Side-chain changes in a nanobody designed against a toxin

The target was a toxin, or possibly one domain of it, with this sequence: MIKNKSIRYSFKKNEFLKEQRDISFEDVILALESGKLLDDIEHPNKEKYPNQNIFIILIEIKDYVYLVPYVEDDTSIFLKTIIPSRQMNKKYNKGVSK

The starting design was a 117-residue nanobody: EVQLVESGGGLVQPGGSLRLSCAASGGKYPVVRMGWFRQAPGKEREFVAAIKMRRGSTAYADSVKGRFTISADNSKNTAYLQMNSLKPEDTAVYYCAKLGVFGVEDWGQGTLVTVSS

Residues are numbered sequentially along each chain, not by an antibody scheme. All structures and effects described here came from computation, with no experiments behind them.

The nanobody sat with CDR1 residues Y29 and V32 against the target's L37 to D40 stretch. In CDR2, K52, R54 and R55 formed salt bridges with the target's acidic D39, D40 and E72. In CDR3, V101 and F102 covered a largely hydrophobic patch around the target's I7, L32 and F55, while framework residue F47 lay against the target's N-terminus. Each candidate was built on the best design so far, called the parent, and compared with it.

1. V32->P, F102->R and E105->D were made together. V32 had lain along the target's L37 to D40, F102 had touched its I7, L32 and E33, and E105 had grazed its L32 and G35. The combination was predicted to impair binding, and the parent stayed. No reliable pose emerged, and no single change could be blamed.

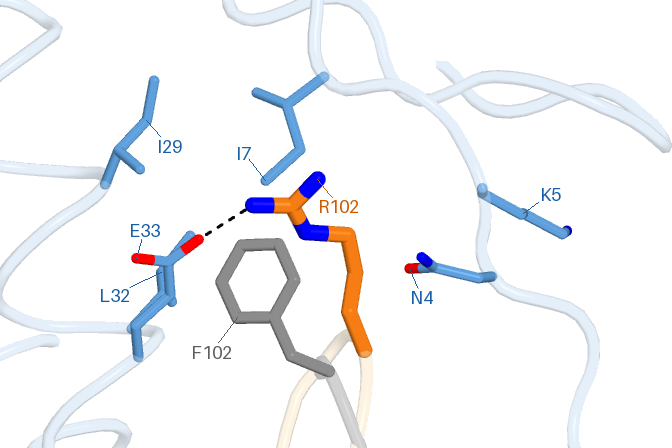
F102->R near the target's I7, L32 and E33, with the old side chain in gray, the new one in orange and target residues in blue. Throughout, dashed lines are the polar contacts of just the one model drawn; the description keeps to bonds found in a majority of the models.

2. K28->T replaced a CDR1 lysine that had no consistent contact with the target. The change was predicted to be tolerated, leaving binding about the same, and was not adopted. Threonine made no lasting contact either, which probably explains the indifference.

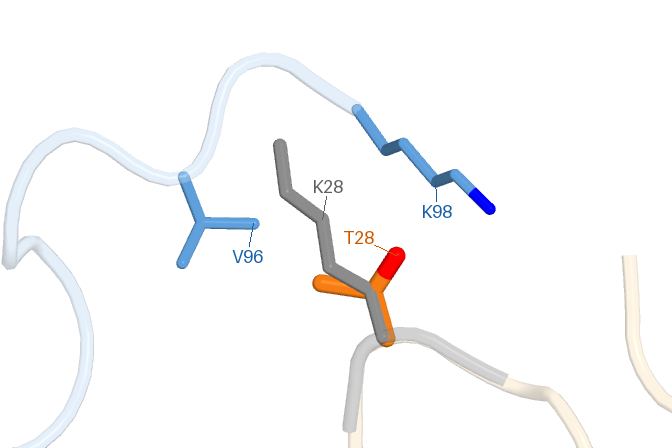
K28->T, shown with the target's V96 and K98.

3. F102->R was made alone, replacing the ring that rested on the target's I7, L32 and E33. Computed binding went down sharply, and the parent was retained. The candidate could not be placed with confidence. Plausibly, this parent depended on the ring's hydrophobic contact.

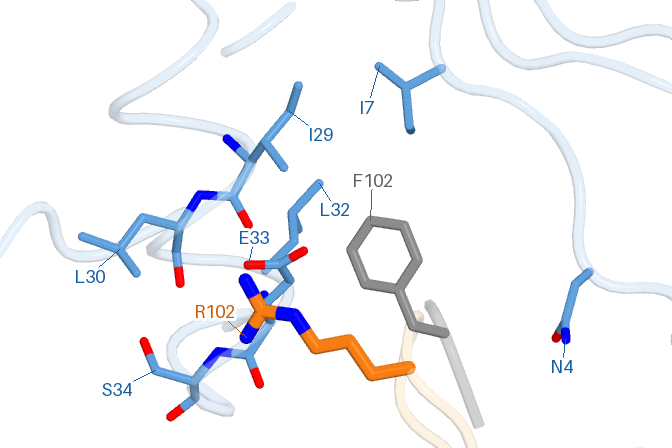
F102->R laid onto the parent's pose, near the target's I7, L32 and E33.

4. V32->W, R33->Y and A59->L came as a set. V32 had packed against the target's L37 to D40, R33 had brushed its I2 and L37, and A59 had no regular partner. This candidate was expected to be a weaker binder and was dropped. Its pose was uncertain. Tryptophan may have been too bulky for the valine's place, but the three effects could not be separated.

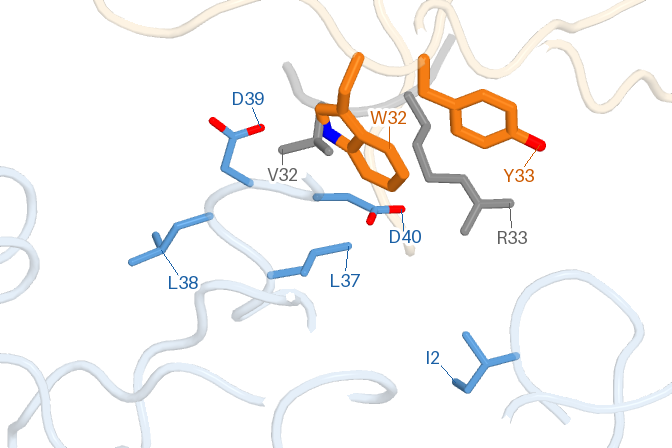
V32->W and R33->Y beside the target's I2 and L37 to D40.

5. R54->K swapped one positive side chain for another in CDR2. The arginine had formed a salt bridge with the target's D39, while lying near its like-charged K91. The swap was computed to be strongly unfavorable and was discarded. No dependable pose was found. Charge alone seemed insufficient, perhaps because arginine reaches farther and can engage both oxygens of a carboxylate.

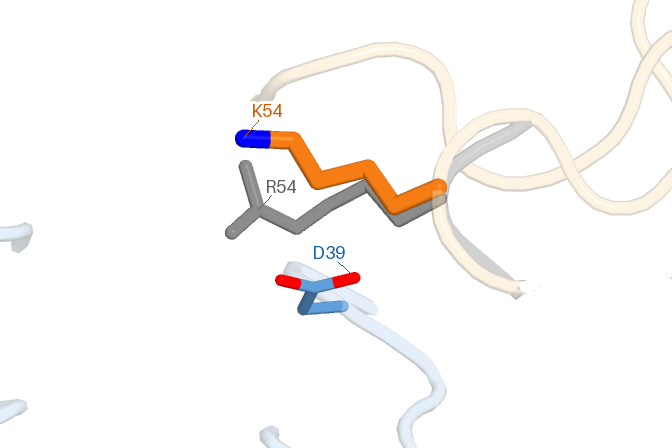
R54->K laid onto the parent's pose, next to the target's D39.

6. K28->T, R55->L and V101->I were combined. K28 had no stable contact, and V101 had touched the target's L32 and F55. R55 had packed against the target's D40, I41 and N53, with a salt bridge to D40 and hydrogen bonds to N53 and Y70. The set was predicted to improve binding and became the parent. L55 gave up the polar bonds but kept the packing and extended it to the target's E42, while I101 also reached the target's L37. The binder's K52 lost its bridge to D40, and R54 was no longer close to the target's K91. Since K28->T alone had been neutral, better nonpolar packing at 55, 101 or both was the likely source of the gain.

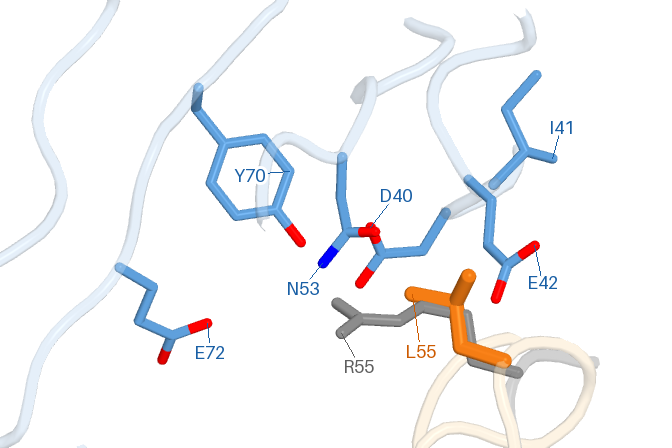
R55->L among the target's D40, I41, E42, N53 and Y70.

7. R33->Y replaced a CDR1 arginine that, in the new parent, formed a salt bridge with the target's D40. It was predicted to be advantageous and was carried forward. The tyrosine packed against the target's L37 and D40 and hydrogen-bonded to D40. The binder's K52 regained its bridge to D40, though I101 lost touch with L37. Tyrosine probably suited this mixed site by offering a ring to the leucine and a hydroxyl to the aspartate.

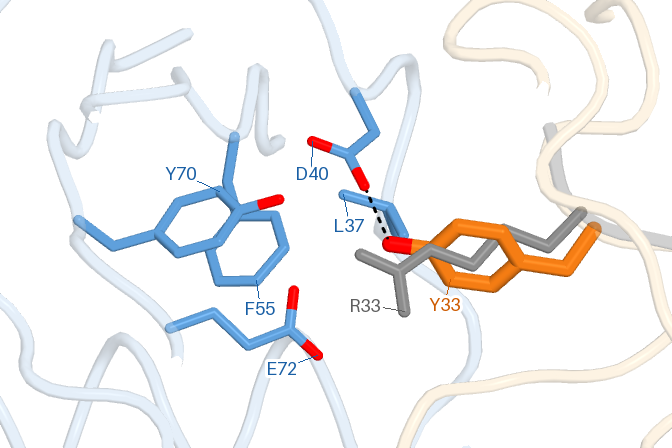
R33->Y with the target's L37, D40 and F55.

8. R54->W put a large aromatic residue in place of the arginine paired with the target's D39. Computed binding fell steeply, so the parent stood. Tryptophan only skimmed the target's D39 and D40, and the binder's V32 lost contact with D40. New contacts from Y33, F47 and K52 to the target's M1 and I2 apparently could not make up for the missing salt bridge.

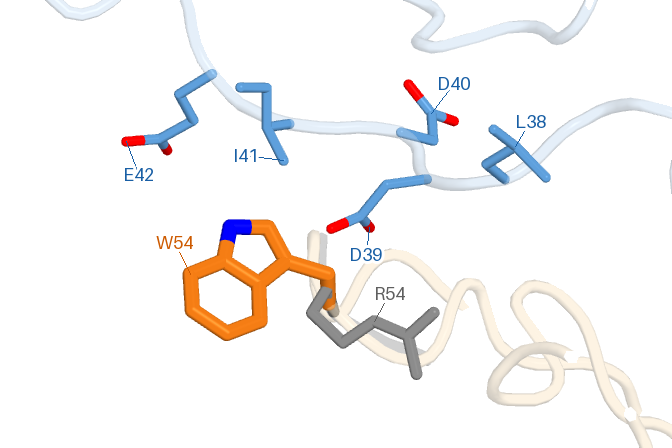
R54->W alongside the target's L38 to E42.

9. I101->S altered the CDR3 residue that sat against the target's L32, F55 and I77. The change was predicted to be severely damaging and was not kept. The model settled on no clear pose. A small, polar serine would presumably leave this hydrophobic patch poorly covered.

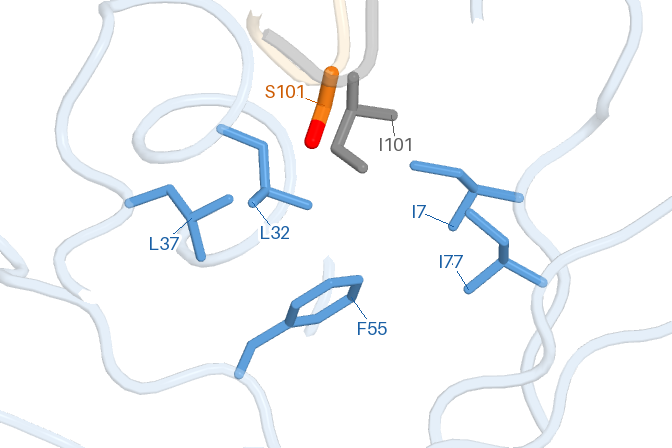
I101->S laid onto the parent's pose, near the target's L32, F55 and I77.

10. Y29->F removed the hydroxyl from a CDR1 tyrosine that leaned on the target's L38 and Y92. The candidate was expected to be a much weaker binder and was set aside. The nanobody shifted on the target, and F29 found no consistent partner. The tyrosine had shown no hydrogen bond, so the contacts did not explain why its hydroxyl mattered so much.

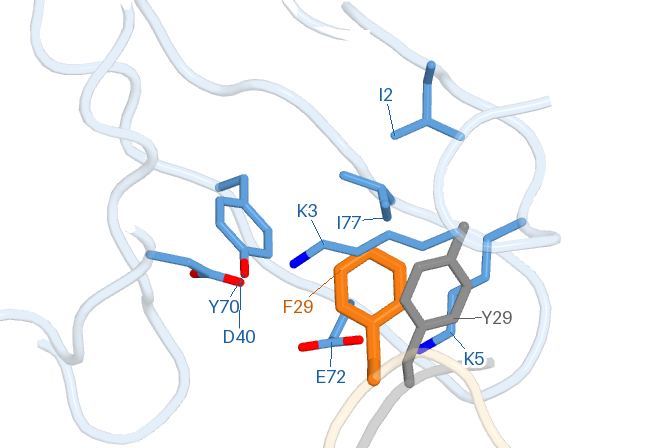
Y29->F with the old binder laid onto the new pose, shown with target residues including I2, K5, D40 and Y70.

11. F102->R was made on the current parent, where the phenylalanine still touched the target's I7, L32 and E33. Computed binding went up, and this candidate became the parent. Arginine kept the packing on the target's I7 and E33, formed a salt bridge with E33 and hydrogen-bonded to the backbone of K5. The same change had been highly unfavorable in candidate 3. Perhaps the changes adopted since then held the nanobody firmly enough for arginine to trade some hydrophobic contact for polar bonds.

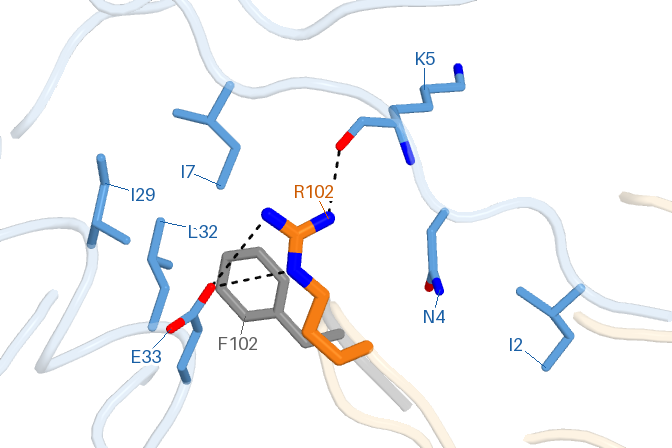
F102->R among the target's K5, I7, L32 and E33.

12. R102->V replaced that arginine, which was engaged with the target's K5 backbone, I7 and E33. This was computed to be unfavorable, and arginine stayed. Valine touched only E33. It was probably too short to reach I7, and its side chain could form neither polar bond.

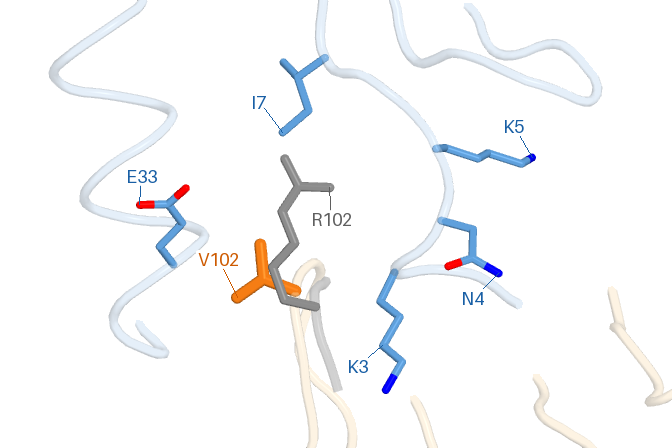
R102->V near the target's K5, I7 and E33.

13. R54->L put a hydrophobic side chain where arginine bridged to the target's D39. It was predicted to impair binding greatly and was rejected. Leucine packed against the target's I41 instead. With lysine and tryptophan also faring badly, the site appeared to need arginine's particular combination of charge and shape.

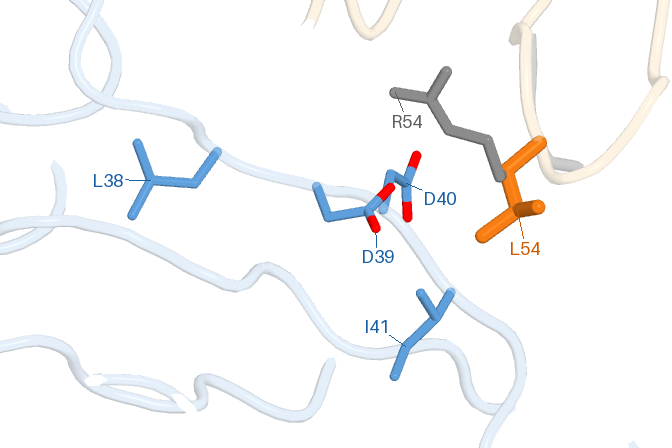
R54->L beside the target's D39 and I41.

14. V32->R introduced a long, charged residue where valine nestled against the target's L37, D39 and D40. Computed binding dropped heavily, and the parent was unchanged. Arginine made a salt bridge with D40 and touched the target's N53, but the pose moved. The binder's L55 lost contact with E42 and N53, and R102 lost its bond to the target's K5 backbone. Making room for arginine seemed to cost more than the new bridge returned.

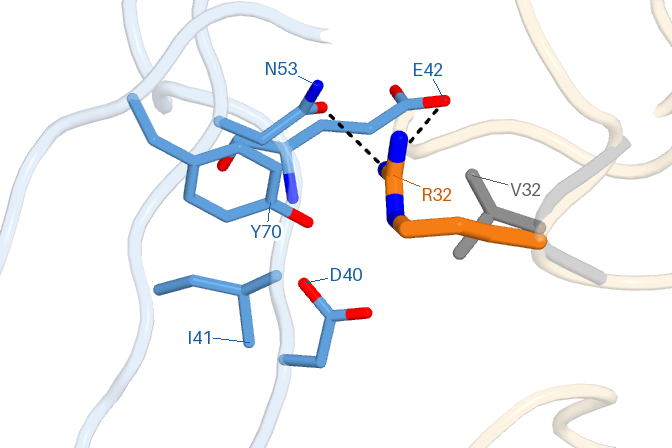
V32->R with the old binder laid onto the new pose, near the target's D40, E42 and N53.

15. V32->L lengthened the same valine, lying against the target's L37, D39 and D40, by one carbon. The change was predicted to be damaging, and valine was retained. Leucine still touched L37 and D39 but not D40. The bridge from K52 to the target's D40 and the bond from R102 to its K5 backbone both disappeared, suggesting that even a little extra bulk here disturbed the fit elsewhere.

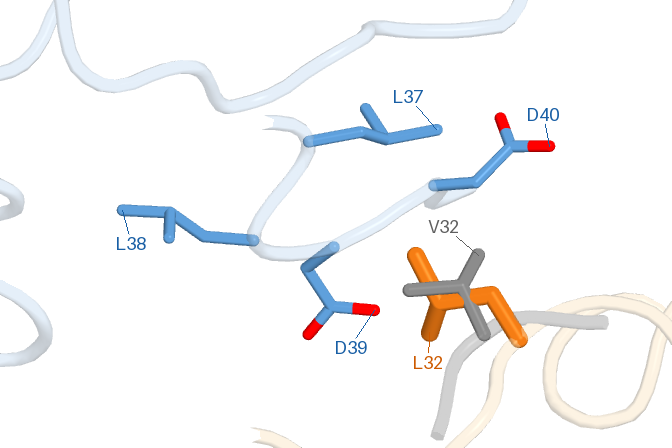
V32->L against the target's L37 to D40.

16. Y33->F took the hydroxyl off the tyrosine that packed on the target's L37 and D40 and hydrogen-bonded to D40. The result was expected to be a weaker binder and was not taken forward. The ring kept its packing, but the hydrogen bond was gone, the likeliest cause of the decline. The binder's R54 gained contacts with the target's D40 and I41, while I101 lost the target's F55.

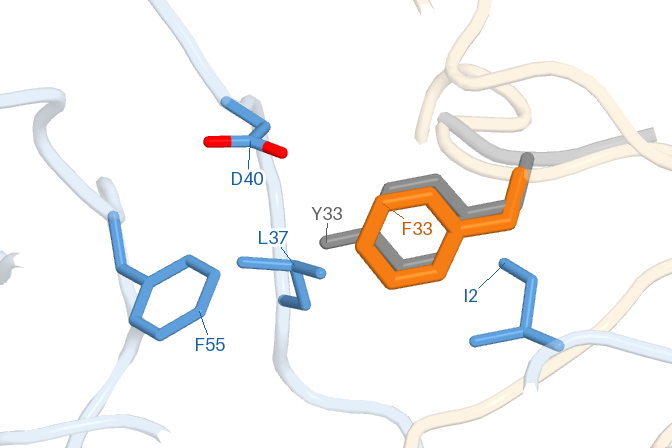
Y33->F with the target's L37, D40 and F55.

The best design overall was candidate 11, carrying K28->T, R33->Y, R55->L, V101->I and F102->R. It had a confidently modelled interface and was predicted to bind far better than the starting design.

Its sequence was: EVQLVESGGGLVQPGGSLRLSCAASGGTYPVVYMGWFRQAPGKEREFVAAIKMRLGSTAYADSVKGRFTISADNSKNTAYLQMNSLKPEDTAVYYCAKLGIRGVEDWGQGTLVTVSS

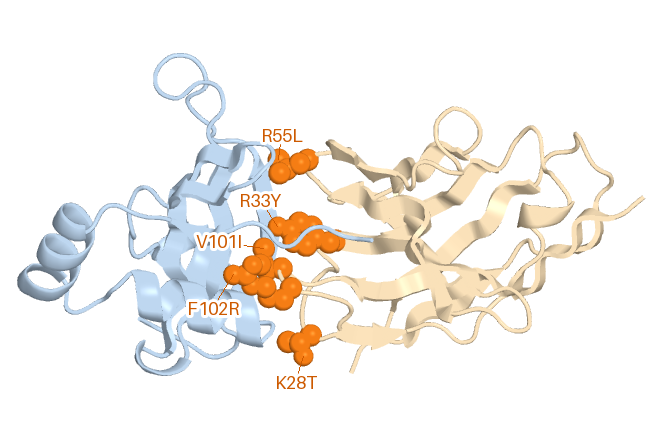
The final complex, with the target in pale blue, the binder in pale orange and side chains that differ from the start as orange spheres.

On this target, the predictions favored a binder that met the acidic residues with well-fitted partners: arginine at 54 for the target's D39, and a tyrosine hydroxyl at 33 for its D40, alongside K52 bridging to D40 and E72. They favored compact valine at 32 against the target's L37 to D40 stretch and tyrosine at 29 against its L38. Isoleucine at 101 covered the target's L32 and F55, and leucine at 55 lay along its D40 to E42 and N53, although these two were only introduced together. Arginine at 102 was favored for the target's E33 and K5 backbone, but only after the other changes were in place. Position 28 seemed to matter little. The computed results argued against replacing R54, even with lysine, enlarging V32, removing either tyrosine hydroxyl, putting a small polar residue at 101, or shortening 102 to valine.